An arginine flanked by two aspartates on the same strand marks the middle of this binding site. It belongs to an outer membrane beta-barrel domain protein from Campylobacter pinnipediorum, and around it lie glycine-rich strands and patches of hydrophobic side chains. All structures and outcomes here came from computer prediction, and none was measured at the bench.

The target sequence: MDDSKTSGRSILGGLGLGFAFMTSNSTFMGLDFRTDYQYGFSTNTSETYISQLKGFRFGSNLYFGANLGESFAIGVVGLYNKAMITGTSEDKNGKIKEKVRYNEYGVSVPLSFRVNNSLKLQFIGGYSTIQGKDI

The starting design, an 82-residue minibinder: MKIYIFIYIYRFSVSVDVDVDDKDDRKDALRKFLRDSNLSADAALQTQREQRFALFFDDDKDLLLFIASSGKGARFFLYEID

Here is the predicted structure of the unmutated complex.
């Protein structure tokens, strides 16, 4: 079969610092910054090569939100991420290496509904775009 | 106006499946893995923060829940500035 699938896993660890401001009894805004390190690996399903990735990521979120009554909350979140990643791929014939930078911009809208004291529903919709540099 | 500082630490594991065409050379396959891994990590992290952010608004109980729920791959600490 000519179709193959690369399956992989990555682990990221990091920290963030942010600020939140209650602009009224029912509205707020916030801002955070974060940094993390990502390490990942993958194998092809036929085991013909192994890939690894390592990198640092930096990001920031801007938050706006409002409660509408006691049962309903809505927010808007803008995001920016930058990643500086090195990847390698190795098989029996050799090893290749790629360094890339990604920029990601996005927006999302979280919604929260309190149905009763035991049930709250959340929905999050959003869109983001990612752009590579120095490929 | 109330002002809060929050600090969080996190560790996530994400899985990535990448369709590699037999037309893709190894360079393109590697680039797909890098791109998809970054997107998956960003999506997982964003969902966690946005869920906790919605809880931040409910009332004082949800503020305490925000702090107490830090054991699921991320830990958040929230401090009110007097």

The binder gripped in two ways. Its first strand paired backbone to backbone with the target's edge, from S4 to M22, while a long helix lay across the face of the sheet, passing that arginine, R34. Each variant was built on the best design so far, the current lead, and compared with it.

L34K was predicted to be damaging. The helix leucine had rested on the target's L53, I85 and G87. Lysine kept the first two and reached V100 and the backbone of E98, but binder K27 lost its salt bridge to that glutamate. A charge probably suited this hydrophobic patch poorly.

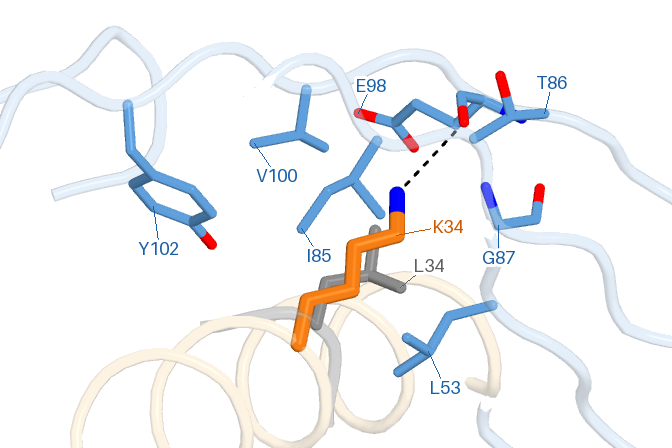
L34K near target L53, I85, E98 and V100, with the old side chain gray, the new one orange and target residues blue. Only one of the repeated predictions is pictured each time, with dashes for its possible hydrogen bonds; the description keeps to bonds found in a majority of the models.

The calculation strongly disfavored S37N+R49K. In the starting helix, S37 had made a backbone hydrogen bond to the target's Q38, and R49 had lain against target N61, near the like charge of R34. The variant could not be placed reliably on the target, so there were no new contacts to show which substitution was responsible.

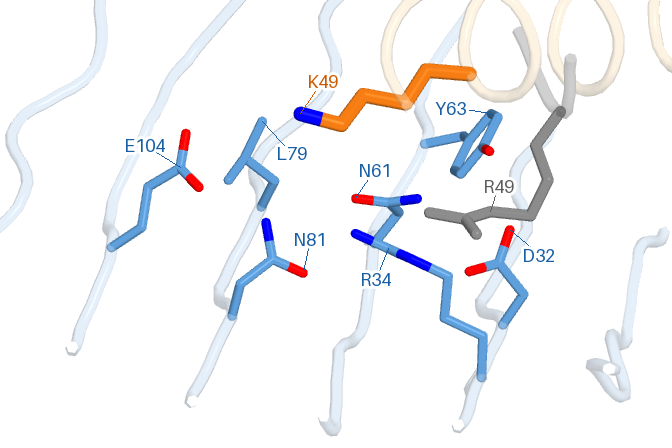
R49K with target D32, R34, N61 and Y63.

F53L was predicted to be tolerated, with no real change. Leucine touched the target's F28 and Y63 just as phenylalanine had, suggesting that this helix position did not need an aromatic ring. The starting design remained the current lead.

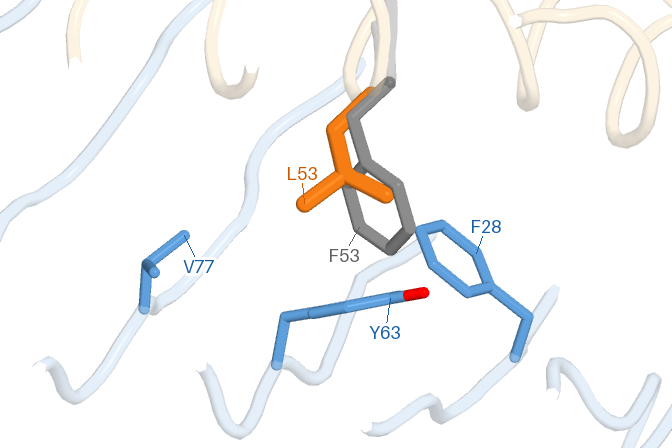
F53L beside target F28, Y63 and V77.

F6H was expected to reduce affinity. The strand phenylalanine had paired with the target's G18 and covered G18, F19 and D32. Histidine paired with G16 instead, so the strand had slipped out of its original register. Glycine leaves an open space on a sheet, and a large nonpolar ring may have filled it better than a smaller, polar one.

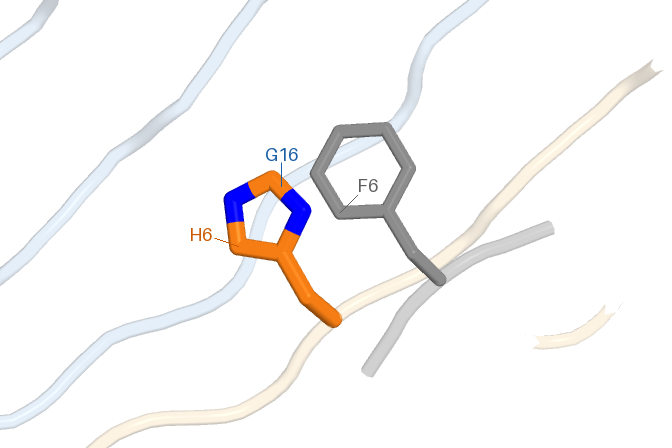
F6H and target G16, with the old binder laid onto the new pose.

L30Y was disfavored by the calculation. The helix leucine had nestled among the target's G87, T88, S89, I96 and E98. Tyrosine added hydrogen bonds to the backbone of Q52 and T88 but let go of I96 and E98, while binder R26 lost its hydrogen bond to target G94. The longer ring seemed a poorer fit for this shallow hollow.

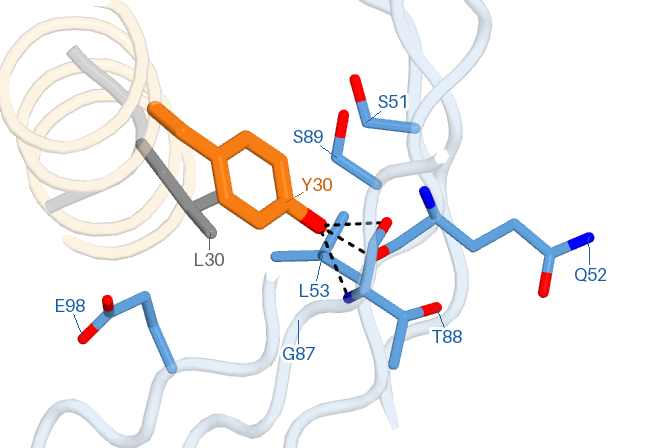
L30Y among target S51, Q52, G87, T88, S89 and E98.

F53S left the predicted affinity about where it was. Serine still touched the target's Y63, though no longer F28. With both leucine and serine accepted, the binder's phenylalanine at this position apparently contributed less than its aromatic surroundings would suggest.

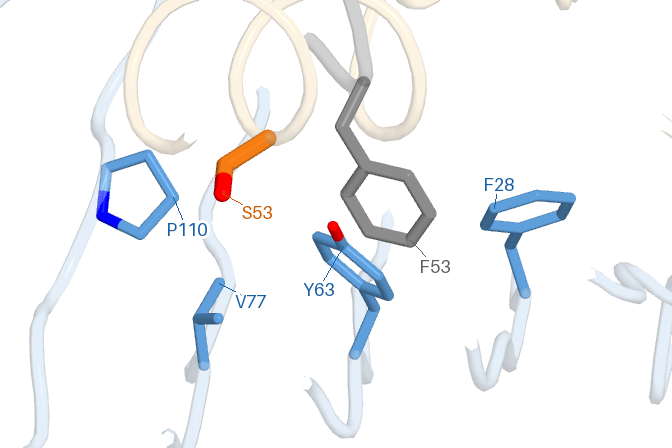
F53S near target F28 and Y63.

The pair V14M+F56R was predicted to be damaging. On the strand, V14 had paired with the target's S10, whereas methionine paired with G8, another slip in register. On the helix, F56 had covered target A20 and F28, but arginine only grazed A20. Either the displaced strand or the lost hydrophobic cover could have accounted for the result.

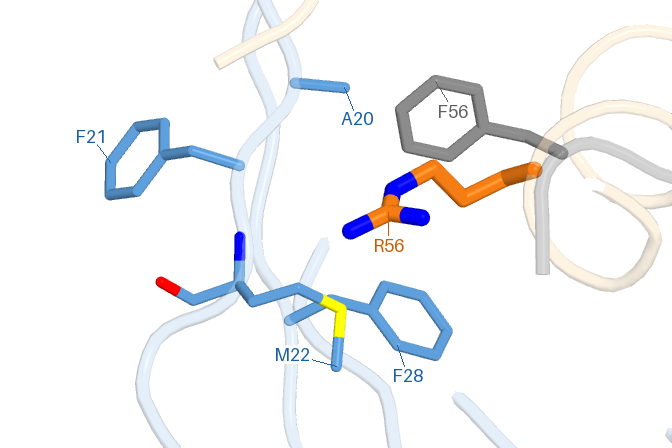
F56R with target A20, F21, M22 and F28.

R11K+R49K was neither favored nor disfavored by the calculation. On the strand, K11 settled against the target's I11, which arginine had only brushed. On the helix, K49 exchanged contact with target N61 for a salt bridge to D32 and a hydrogen bond to Y63, yet still sat near the positive R34. Since R49K was accepted here, suspicion for the earlier pair fell on S37N.

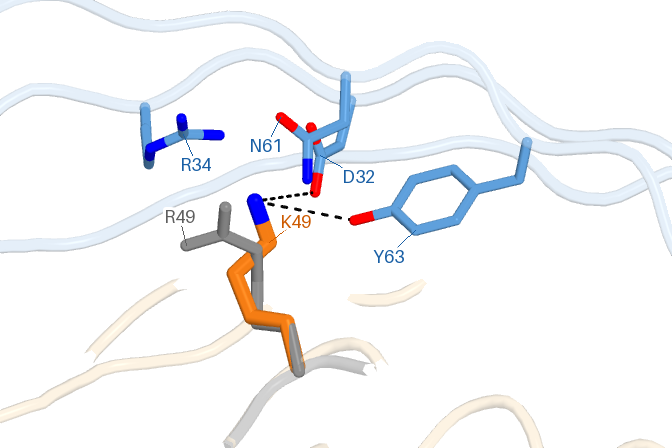
R49K amid target D32, R34, N61 and Y63.

I5M+R35I was predicted to be tolerated, without a gain. Methionine on the strand kept isoleucine's contact with the target's F19 and extended to L17. On the helix, R35 had made a backbone hydrogen bond to target Y102, whereas isoleucine leaned on V100. The added hydrophobic contact may have been offset by lost polar ones, including binder K27's salt bridge to target E98.

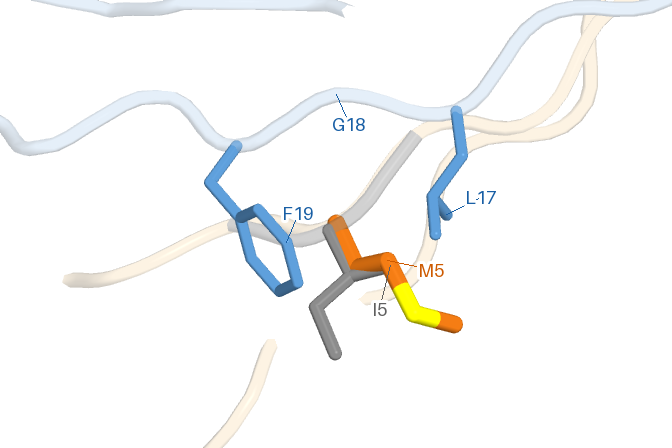
I5M alongside target L17, G18 and F19.

Y4D+K27R was expected to reduce affinity. Aspartate preserved the strand's backbone pairing with the target's A20, and arginine on the helix kept the salt bridge to E98 while adding contacts with I96 and the K97 backbone. The binder shifted nonetheless, pulling its F33 off target F41 and its F53 off target F28. Aspartate is a poor strand former, a plausible cause, though the two substitutions were not separated.

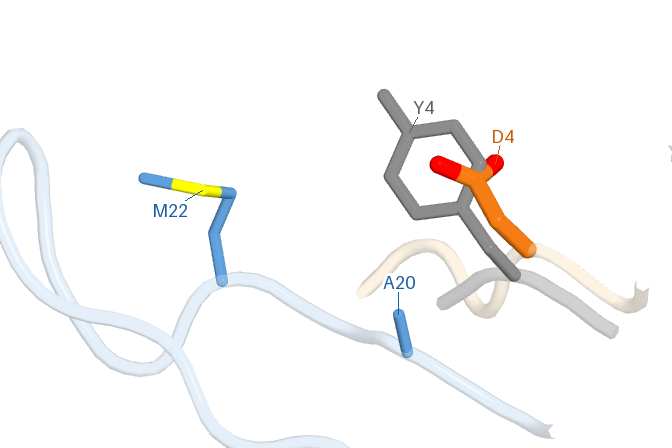
Y4D next to target A20 and M22.

F12Y was favored by the calculation and became the current lead. Both rings lay against the target's L12, with the same backbone pairing, and the added hydroxyl found no partner on the target. Elsewhere, binder V18 gained contact with target T6, and binder D42 lost its salt bridge to target R57. The contacts offered no clear explanation for the improvement.

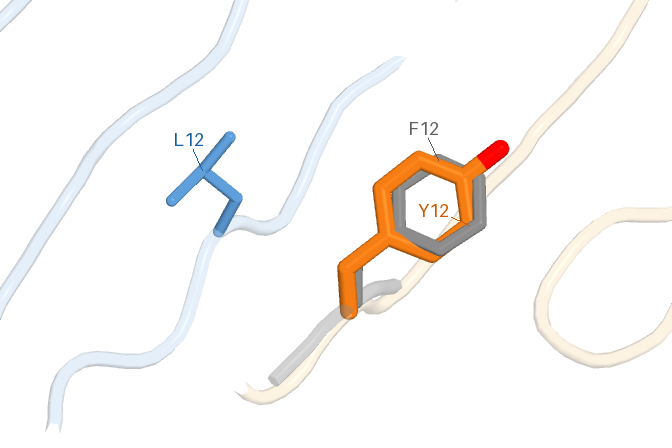
F12Y beside target L12.

S37N, on the F12Y background, was predicted to be severely damaging. Serine's backbone hydrogen bond to the target's Q38 disappeared, and asparagine met S10 and L53 instead. The binder moved and its strand changed register, with Y4 pairing with target G18 in place of A20. Both variants carrying S37N had now fared very poorly, suggesting that the helix had little room at this point.

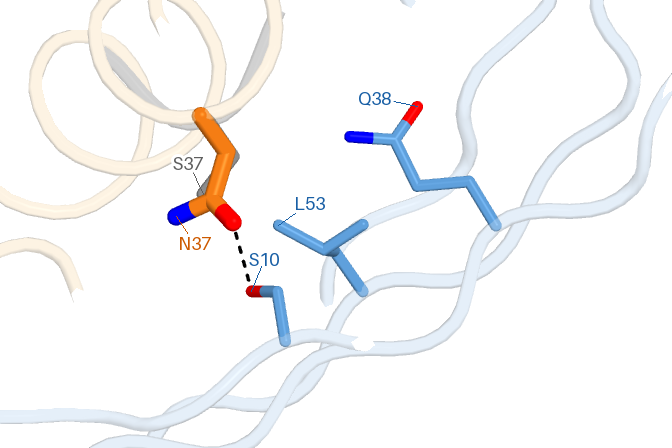
S37N among target S10, Q38 and L53.

D42N+F57A was expected to enhance affinity, and both helix substitutions were carried forward. D42 had hydrogen-bonded to the target's N81 but sat close to the negative E104; neutral asparagine could hydrogen-bond to E104 itself. Alanine gave up phenylalanine's contacts with target A73, S112 and K120, keeping F28 and a backbone hydrogen bond to N67. Relief of charge repulsion was an appealing explanation, although the smaller side chain at 57 might also have helped.

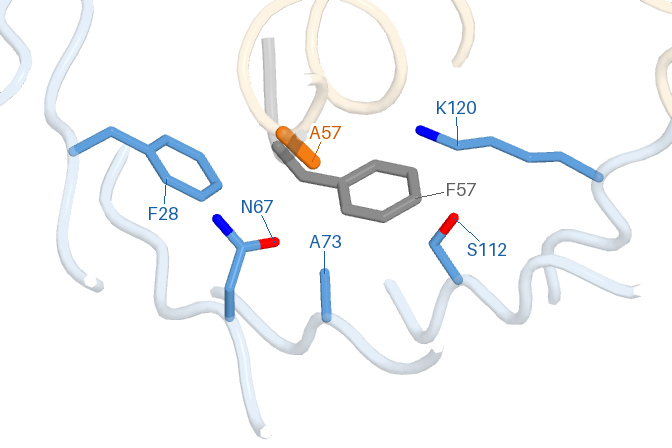
F57A with target F28, N67, A73, S112 and K120.

The calculation disfavored Y10S. The strand tyrosine had stretched across the target's G14, L15, R34 and D36, hydrogen-bonding to the aspartate. Serine kept the backbone pairing with G14 and bonded to R34, but lost that broad coverage, and binder F6 and Y8 no longer rested on target D32. Here too, a large ring seemed useful over a glycine.

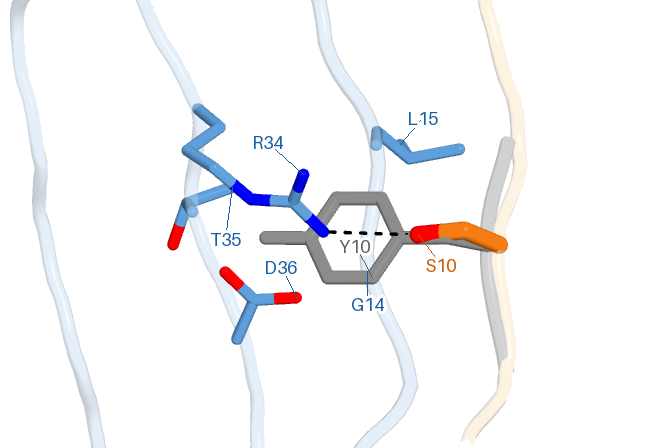
Y10S near target G14, L15, R34 and D36.

V20Y made no appreciable difference to predicted affinity. In the loop after the strand, valine had paired through its backbone with the target's S4. Tyrosine replaced that bond with hydrogen bonds to target T6 and Y49, apparently an even trade, and was not kept.

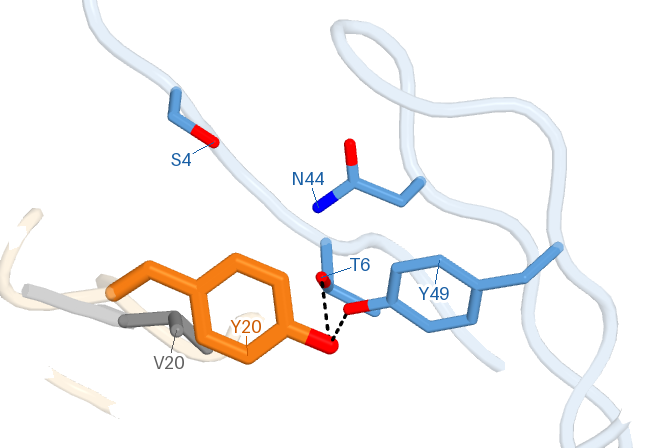
V20Y with target S4, T6 and Y49.

D21I+N42D was predicted to be damaging. Loop position 21 hardly reached the target with either side chain. Restoring aspartate at 42 made a salt bridge to target R57, but replaced the hydrogen bond to E104 with a like-charge encounter. This fitted a preference for a neutral residue there, though D21I could have carried its own cost.

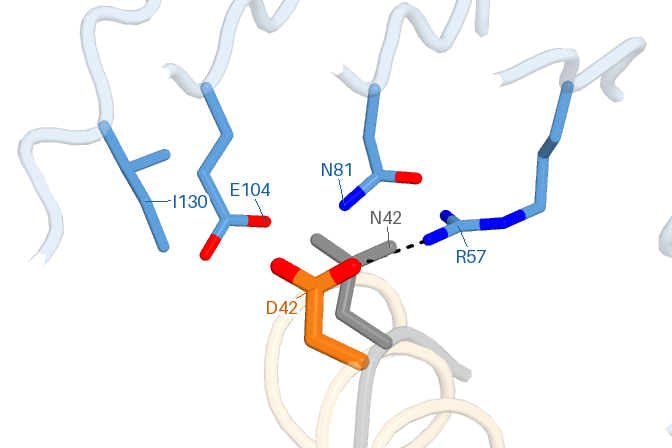
N42D among target R57, N81 and E104.

F6T+L30Y was expected to reduce affinity sharply. Threonine lost the ring's coverage of the target's G18, F19 and D32 and paired with G16, as histidine had. Tyrosine again traded target I96 and E98 for hydrogen bonds to the Q52 and T88 backbone. The binder shifted, with its K2 pairing with target A20 instead of M22. Both positions had been sensitive singly, so both may have contributed.

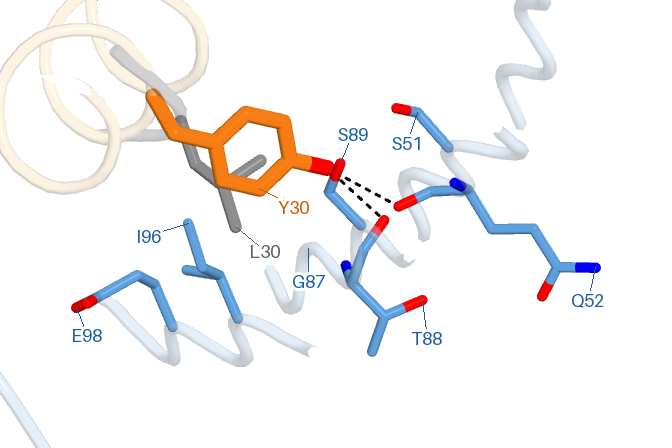
L30Y with target Q52, G87, T88, S89, I96 and E98.

A29I was predicted to be advantageous and joined the current lead. The helix alanine had only skimmed the target's Y49, and isoleucine did little more, brushing T6 as well. Farther along, binder N42 gained a hydrogen bond to target R57 and contact with N81, and binder R49 was no longer close to target R34. The helix may have seated better, but the local contacts did not explain the gain.

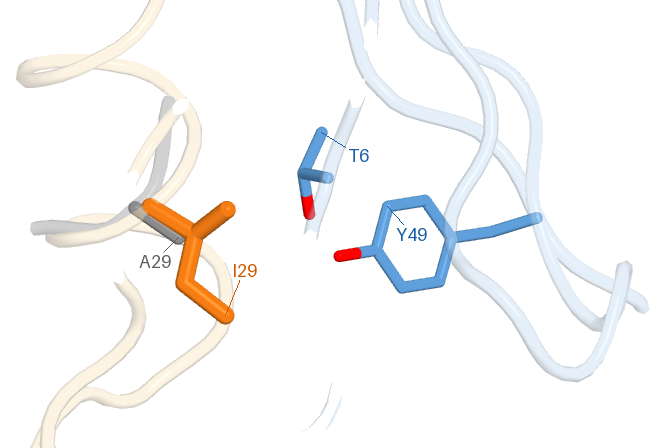
A29I near target T6 and Y49.

N38I+E50N was disfavored by the calculation. On the helix, isoleucine kept asparagine's contacts with the target's I85 and Y102 and added V100, but could not hydrogen-bond to R57. N50 still touched target I124, without the backbone hydrogen bond to Q122. Binder R49 and R52 also came close to the positive target R34. Lost polar contacts may have outweighed the extra packing, with neither substitution singled out.

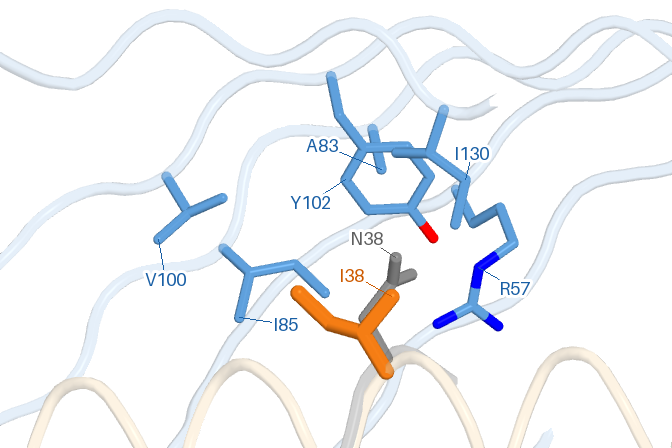
N38I among target R57, I85, V100 and Y102.

The best design overall therefore carried F12Y, A29I, D42N and F57A. The calculation favored it by a wide margin over the start and modelled its interface with confidence.

Its sequence: MKIYIFIYIYRYSVSVDVDVDDKDDRKDILRKFLRDSNLSANAALQTQREQRFALFADDDKDLLLFIASSGKGARFFLYEID

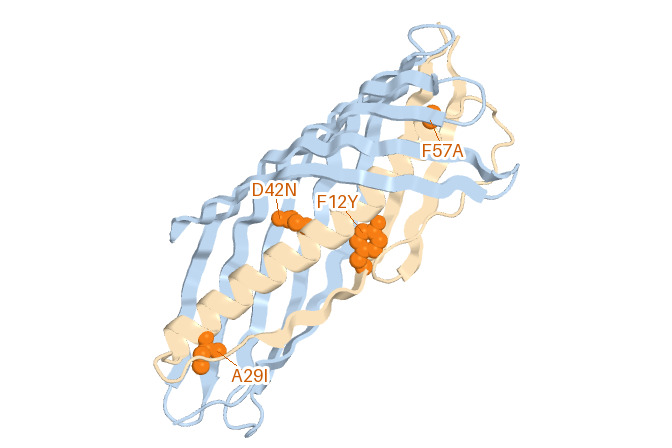
The final complex, with the target pale blue, the binder pale orange and the side chains that differ from the start shown as orange spheres.

Against this target, the predictions favored a strand held in register along the glycine-rich edge, with large aromatic side chains at binder positions 6 and 10, over target G18 and G14. Shrinking either ring was disfavored, and every variant in which the strand slipped fared worse. Tyrosine was preferred to phenylalanine at binder position 12, for reasons that stayed unclear.

On the helix, the predictions favored leucine at 30 and 34, facing the target's I96, L53 and I85, a small serine at 37, and isoleucine over alanine at 29. The best design also set neutral asparagines at 38 and 42 against target R57, with N42 bonding to E104 too, and kept F56 on target F28 with alanine at 57, though these were tested only in pairs. Its R26, R31 and D58 formed salt bridges to target D91, E98 and R114 that were never directly tested, while positions 20 and 53 were forgiving. The substitutions to avoid were tyrosine at 30, lysine at 34, probably an acid next to target E104, and above all asparagine at 37.